# Shaping a helical minibinder against an Immunity protein 35 domain

The target was an Immunity protein 35 domain-containing protein from Actinomycetes, possibly a single domain of the full protein.

Target sequence: MISEERAVELVESFLARERLTWPWRGPVPELAVYHVEEHAVGWLAFWDTAESARTGDVRDSLHGGGHYLVDRHDGSIHHVPAAGWSDEGWEEHYLLQTKGIGPPDPLASAVRELVHSAGAVAAMSHLRKQAPRLSLQEAKTYVATVRDGAEPPEELASLTRKEKKWPPLPIETLAGPVQ

The binder was a 67-residue minibinder with two helices joined by a loop.

Starting sequence: GLYDEYMRAYEEYEEALANYQEALRTFDPDSEEGRRRIGRAYSLKIIARSRLEIAYALYMEEERRRR

Co-folded model of the target and the binder:
């Protein structure tokens, strides 16, 4: 588990290295974390120039100071969508994109229940109504996989999601796990 | 449409990110030229990210209006 204090250290070390490559127009400023929010997935650290962090004066700010998520377990650093942009789902998106941990799929759960309670034909009928993008063969594979106790393959599961749902804004990993 | 614009911005961002990651692997951050090359790739990535976020917001607004 990464502590709040360790998360600040990781972000400030990362900034100290990265700021040297950024396109500055003058002397390279010192950067500092000035605020941290705790979340289940990790620490959201807000940073700016050290002078702006100390004074709170917008005239000292980079006008693009930022925030990074430090993973609670492995200390990796990521740029996530702004904390208030989506009140829901950004943590689930982070877990799915970065760790491959998805939320329970309600359609897969319903199909699994139907296979056991009413049989494969009923499950197929329900699945095809809910996910018309699946071909007949894809639906058969989906139902068989779920019947056997596995999760549907991602290529099939993606076809069952809302048709217009395009991937959420990607999360950028800036630094990999620490030791 | 806005979906196609989002898809294009997404691809452009992924390309800019890959170019930035390649610049980090290729150029020496301790040299002036290396910093310049990395810095340009960084700026292009930031611009592409901003464009992607705008395209996303426009597409999401259209989807909300359609229900």
């Amino acid at each position: 588990m990464i502590s709040e204090e360790r998360a600040v250290e990781l972000v400030e070390s990362f900034l100290a290295r990265e700021r040297l490559t950024w396109p500055w127009r003058g002397p390279v400023p010192e950067l500092a974390v000035y605020h941290v929010e705790e979340h289940a997935v990790g620490w959201l650290a807000f940073w700016d120039t050290a002078e702006s962090a100390r004074t709170g004066d917008v005239r000292d700010s980079l006008h693009g100071g930022g925030h990074y998520l430090v993973d609670r377990h492995d200390g990796s650093i990521h740029h996530v969508p702004a904390a208030g942009w989506s009140d829901e789902g950004w943590e689930e998106h982070y877990l799915l994109q970065t760790k491959g941990i998805g939320p329970p799929d309600p359609l897969a759960s319903a199909v699994r229940e139907l296979v056991h309670s009413a049989g494969a034909v009923a499950a197929m009928s329900h699945l095809r109504k809910q996910a018309p993008r699946l071909s007949l063969q894809e639906a058969k594979t989906y139902v068989a996989t779920v019947r056997d106790g596995a999760e549907p393959p991602e290529e099939l599961a993606s076809l069952t999601r809302k048709e217009k749902k395009w991937p959420p804004l990607p999360i950028e990993t800036l630094a990999g796990p620490v030791q | 449409g806005l979906y196609d614009e989002y898809m294009r911005a997404y691809e452009e961002y992924e390309e800019a990110l890959a170019n930035y990651q390649e610049a980090l692997r290729t150029f020496d951050p301790d040299s002036e030229e290396g910093r310049r090359r990395i810095g340009r790739a960084y700026s292009l990535k930031i611009i592409a990210r901003s464009r992607l976020e705008i395209a996303y917001a426009l597409y999401m607004e259209e989807e909300r209006r359609r229900r």

The site on the target included a proline-rich loop from Lys165 to Pro170, a strand carrying Glu172, the region from Phe14 to Pro23, and a patch between His79 and Asp87. All structures and outcomes here were computed, with effects on binding inferred from scoring modelled complexes rather than measured.

Each round made one or more swaps in the binder and was compared with the parent sequence, the best design up to that point.

## The proline-rich loop and its surroundings

In round 1, the swap of Tyr10 to Arg was favored by the calculation. On the first helix, the tyrosine had rested against the target's Pro167 and Pro170. Arginine kept the Pro167 contact and hydrogen-bonded to the backbone of target Pro168, as did binder Tyr6. Prolines have no backbone NH but do offer carbonyl oxygens, so a well-placed donor plausibly suited this loop. Arg10 entered the parent sequence.

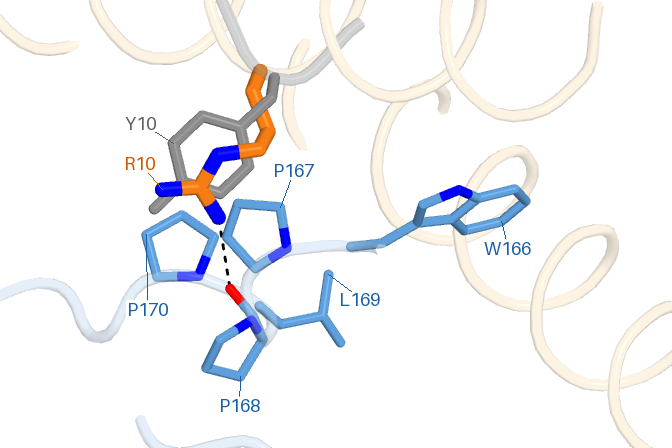
Tyr10 to Arg beside target Trp166 to Pro170, with the old side chain gray, the new one orange and the target's residues blue. Throughout, dashed lines are the polar contacts of just the one model drawn; a bond that most other predictions lack is treated as absent in the text.

Round 2 combined Leu52 to Phe, Glu53 to Met, Leu58 to Met and Arg66 to Ala, and was strongly disfavored. No reliable binding arrangement emerged. Of these second-helix residues, only Leu52 had been firmly engaged, against target Leu169 and Pro170, while Glu53 had grazed His79 and Leu169. A rigid phenyl ring may have crowded the leucine's space, but no swap could be blamed individually. All four were dropped.

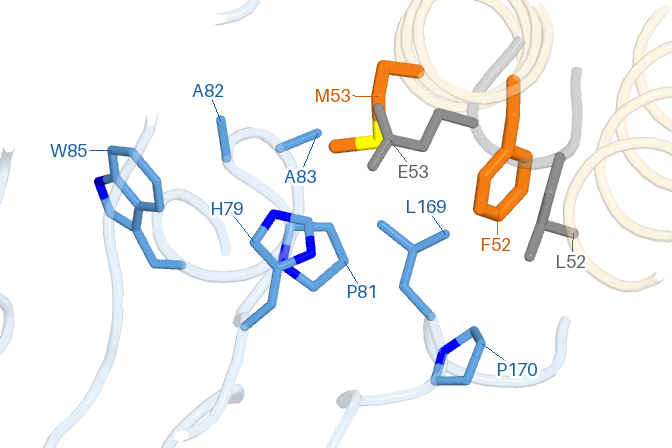
Glu53 to Met and Leu52 to Phe near target His79, Pro81, Leu169 and Pro170.

Round 3 changed Tyr59 to Phe on the second helix, and the result was superior by the score. Both rings lay against the target's Trp166, which binder Glu63 now also reached. The tyrosine hydroxyl had made no hydrogen bond to the target, so a purely nonpolar side chain may have suited the indole better. Phe59 was kept.

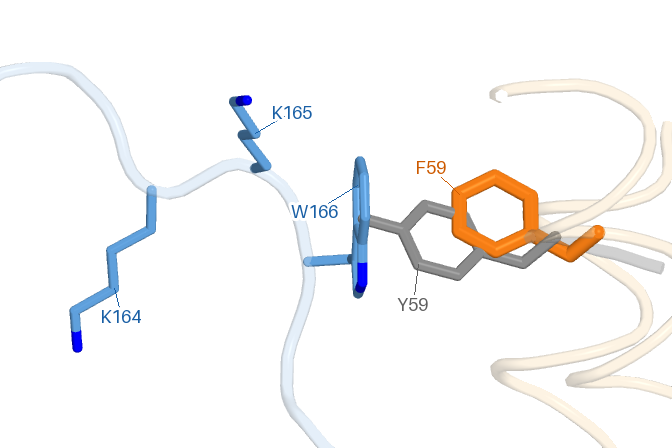
Tyr59 to Phe beside target Lys164, Lys165 and Trp166.

Round 4 brought Arg10 to Asn, Tyr13 to Phe, Tyr42 to Asn and Glu53 to Tyr, which together were expected to reduce affinity greatly. The short Asn10 lost the hydrogen bond to target Pro168, Phe13 could not bond to Glu172, and Asn42 only skimmed Trp22. Binder Tyr6 also lost backbone bonds to the loop. Tyr53 gained a hydrogen bond to target His79 and contact with Leu169, but the combined losses apparently outweighed this. The parent sequence stood.

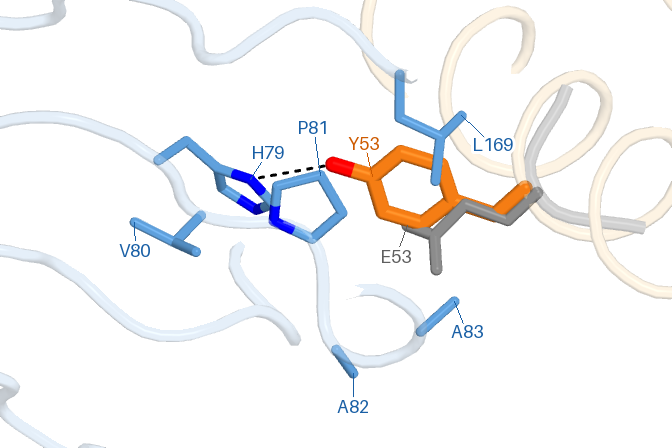
Glu53 to Tyr among target His79, Pro81, Ala83 and Leu169.

## From Pro170 to the target's helices

Round 5 paired Glu14 to Leu with Leu17 to Ile, and the calculation favored the pair. On the first helix, Glu14 had lacked a consistent partner, whereas leucine settled against target Pro170, which binder Arg10 now touched too. Ile17 lay against target Glu172 as leucine had, and binder Tyr13 lost its hydrogen bond to that glutamate. Better nonpolar cover of Pro170 was a likely explanation, although neither swap was tested alone. Both were carried forward.

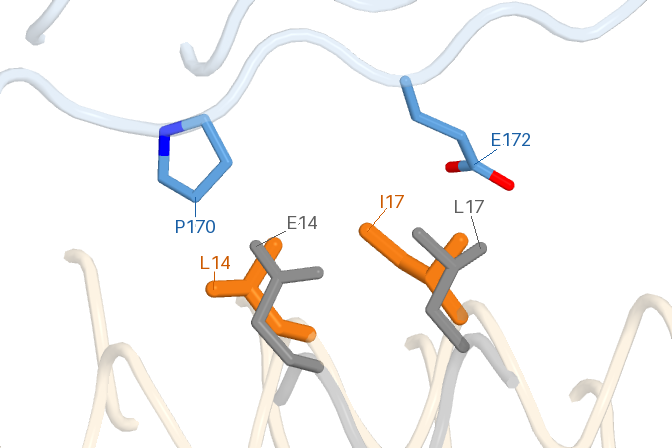
Leu17 to Ile and Glu14 to Leu beside target Pro170 and Glu172.

In round 6, Tyr20 to His, Leu24 to Arg, Pro29 to Ile and Ala57 to Ile were together expected to enhance affinity. His20 gave up the tyrosine's hydrogen bond to target Glu18, but Arg24 formed a salt bridge with that residue, which leucine had only brushed. In the binder's loop, Ile29 reached target Arg17 and Thr21, while Ile57 on the second helix found Ala83. Binder Arg35 also met target Leu20, and binder Glu53 bonded to the Ala83 backbone. The gain probably reflected this broader interface, with no single swap earning the credit. All four joined the parent sequence.

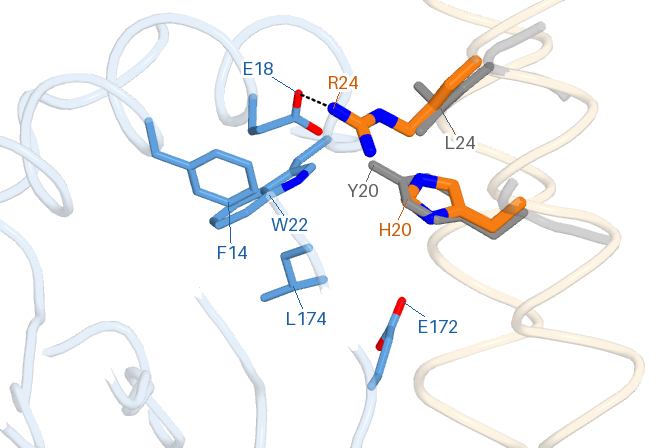
Leu24 to Arg and Tyr20 to His near target Phe14, Glu18, Trp22 and Glu172.

## Trp166, Pro167 and Glu18

Round 7 tried Arg10 to His, which left the score essentially level. Histidine reproduced arginine's contacts with target Pro167 and Pro170 and its hydrogen bond to Pro168, although binder Tyr3 and Tyr6 rearranged their contacts. This suggested that reaching the backbone with a donor mattered more than a full positive charge. Arg10 stayed.

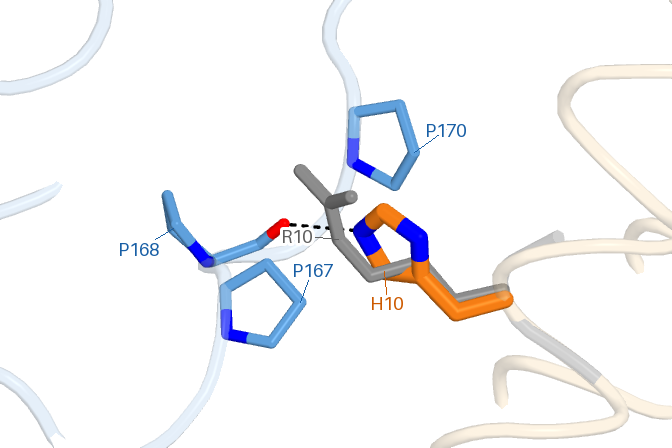
Arg10 to His beside target Pro167, Pro168 and Pro170.

The calculation was indifferent to Phe59 to Ile in round 8. Isoleucine still leaned on target Trp166, and binder Tyr6 gained contact there. Read alongside round 3, this pointed to a preference for nonpolar bulk, aromatic or not. Phe59 was retained.

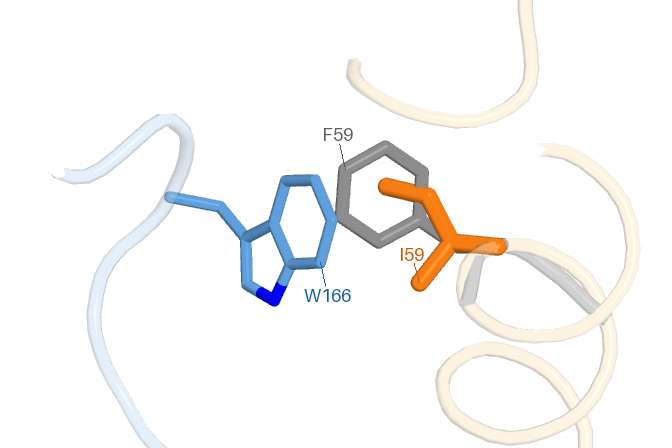
Phe59 to Ile against target Trp166.

Round 9 made Met7 to Leu and Arg24 to His, with little expected effect on affinity. Leucine took methionine's place against target Pro167, and a hydrogen bond from histidine replaced the salt bridge to target Glu18. Each substitute seemed to preserve the basic role of its predecessor. Neither was adopted.

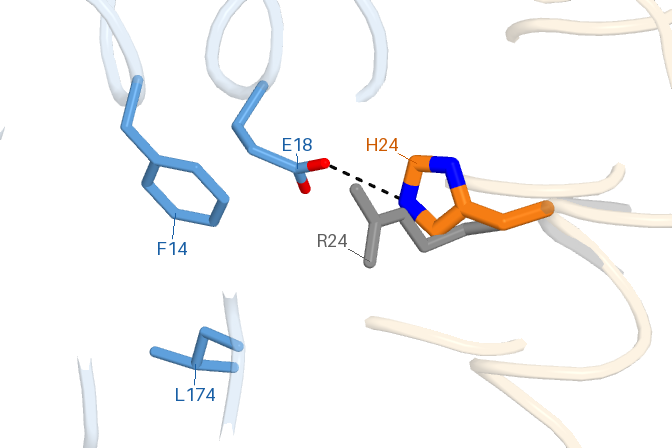
Arg24 to His near target Phe14, Glu18 and Leu174.

Round 10 swapped Met7 to Gln and came out about even. The polar glutamine hardly reached target Pro167, but binder Tyr3 and Tyr6 both gained contact with that proline, perhaps compensating. Met7 remained.

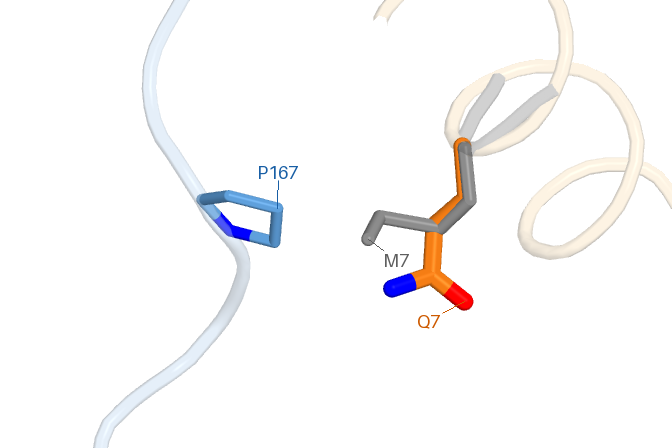
Met7 to Gln beside target Pro167.

## The Pro81 patch and neighbouring contacts

Round 11 combined Tyr3 to Glu, Ile17 to Val, Glu53 to Asn and Glu63 to Asp, and was inferior by the score. Glu3 lost the tyrosine's contact with target Trp166. Asn53 fell away from Pro81 and Ala83 and lost the backbone hydrogen bonds to Ala82 and Ala83. Val17 and Asp63 kept their target partners, Glu172 and Trp166. Thinner packing around positions 3 and 53 was a plausible cause, and the set was discarded.

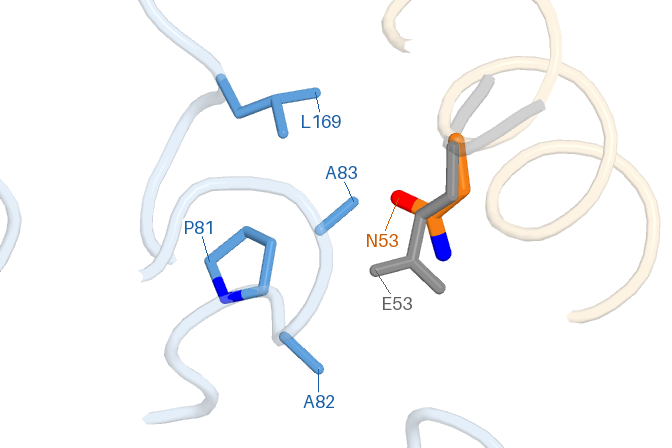
Glu53 to Asn near target Pro81, Ala82, Ala83 and Leu169.

In round 12, Glu53 to Tyr on its own was neither favored nor disfavored. The backbone hydrogen bonds disappeared, but the ring spread across target Gly65, Pro81, Trp85 and Leu169. Binder Tyr56 let go of target Ala83 and Asp87, while binder Ile57 gained Trp85. Packing apparently substituted for polar contacts, which also cast suspicion on the other swaps of round 4, though the parent sequence had changed since. Glu53 was kept.

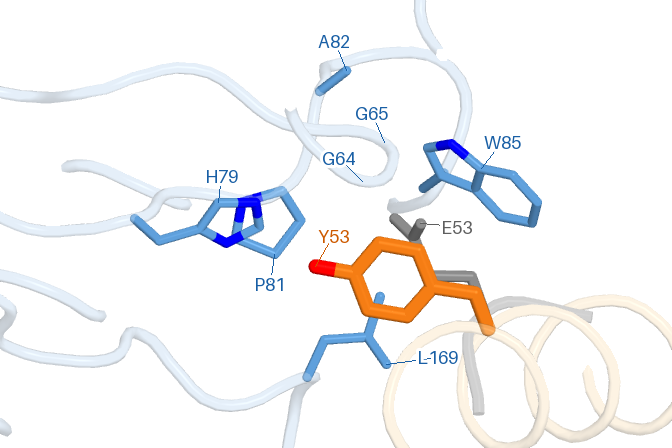
Glu53 to Tyr among target Gly65, Pro81, Trp85 and Leu169.

Round 13 made Gln21 to Leu and Leu52 to Met, and predicted affinity scarcely moved. Gln21 had only grazed target Thr173, and leucine found no lasting partner. Met52 preserved the contacts with target Leu169 and Pro170, suggesting that a flexible nonpolar chain could fit there. The parent sequence was unchanged.

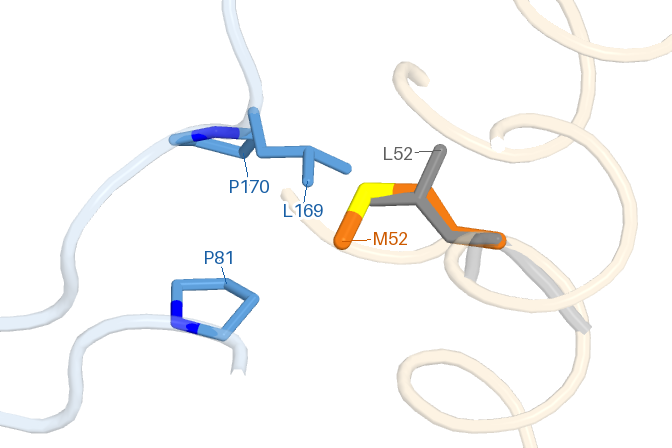
Leu52 to Met beside target Pro81, Leu169 and Pro170.

## Trp22, Glu172 and Asp87

Round 14 introduced Ile17 to Lys, Arg35 to Lys, Tyr42 to Phe and Lys45 to Thr, and the calculation heavily disfavored them. The binder could no longer be placed with confidence. Previously, Ile17 and Lys45 had flanked target Glu172, Arg35 had touched Leu20, and Tyr42 had lain against Trp22. Threonine could not replace the Lys45 salt bridge, one possible cause among several. The swaps were set aside.

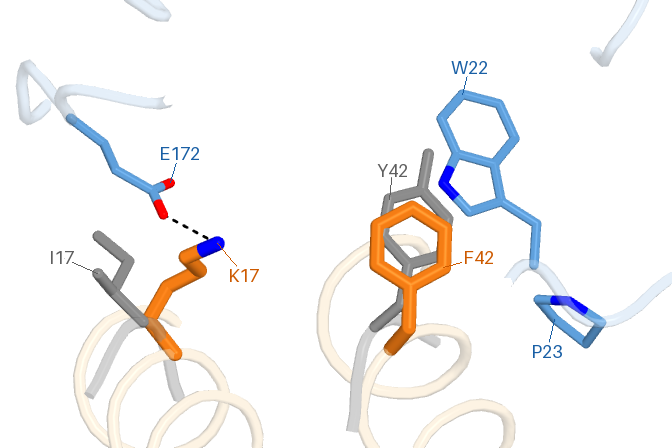
Tyr42 to Phe and Ile17 to Lys near target Trp22, Pro23 and Glu172.

Round 15, with Tyr13 to Phe, Arg24 to Gln, Lys45 to Leu and Tyr56 to Gly, was far inferior by the score. The modelled complex was too uncertain to interpret. The swaps removed the charges paired with target Glu18 and Glu172, along with the Tyr56 side chain that had covered Ala83 and Leu169 and bonded to Asp87. Glycine also tends to destabilize helices. Lys45 was replaced both here and in round 14, which hinted at its importance without proving it. None of these swaps was kept.

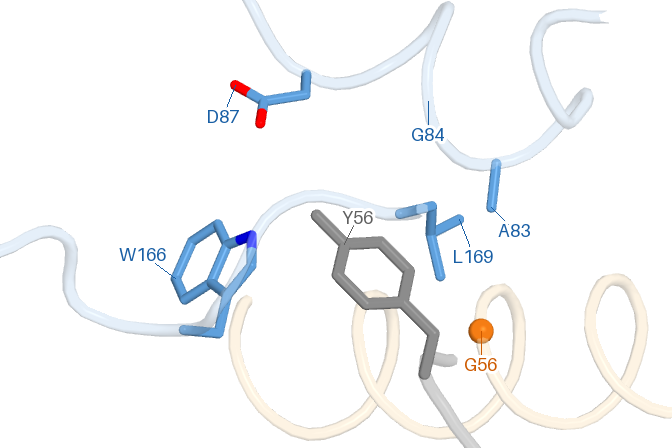
Tyr56 to Gly near target Ala83, Asp87, Trp166 and Leu169.

## The final design

The best design overall came from round 6. It carried Arg10, Leu14, Ile17, His20, Arg24, Ile29, Ile57 and Phe59, had a confidently predicted interface, and was far superior to the starting design by the score.

Final sequence: GLYDEYMRAREEYLEAIANHQEARRTFDIDSEEGRRRIGRAYSLKIIARSRLEIAYILFMEEERRRR

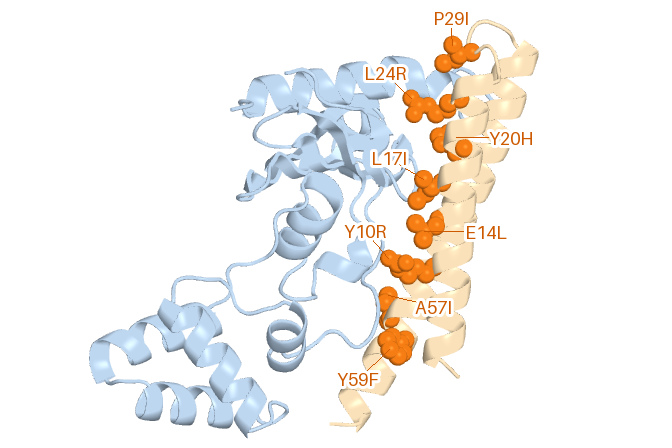
The final complex, with the target pale blue, the binder pale orange and side chains that differ from the start as orange spheres.

## What this target wants from a binder

Along the target's proline-rich loop, the predictions favored nonpolar cover combined with hydrogen bonds to the backbone. Binder position 10 suited a donor with enough reach, Arg or His, working alongside Tyr6. Position 59 suited Phe or Ile against target Trp166, with Tyr3 also touching that ring. Tyr13, Leu14 and Leu or Met at 52 covered target Pro170, while position 7 was forgiving.

Elsewhere, the favored designs met target Glu172 with Ile17, Lys45 and Arg49, and target Glu18 with Arg or His at 24. Ile29, Ile38 and Tyr42 covered target Thr21 and Trp22. Around target Pro81 and Ala83, they used Glu or Tyr at 53, supported by Tyr56 and Ile57.

The predictions argued for avoiding short replacements at binder positions 10, 42, 53 and 56, loss of the Lys45 charge or the Tyr3 ring, and Phe at 52. Each of these appeared only in combination with other swaps, so these cautions remained inferences.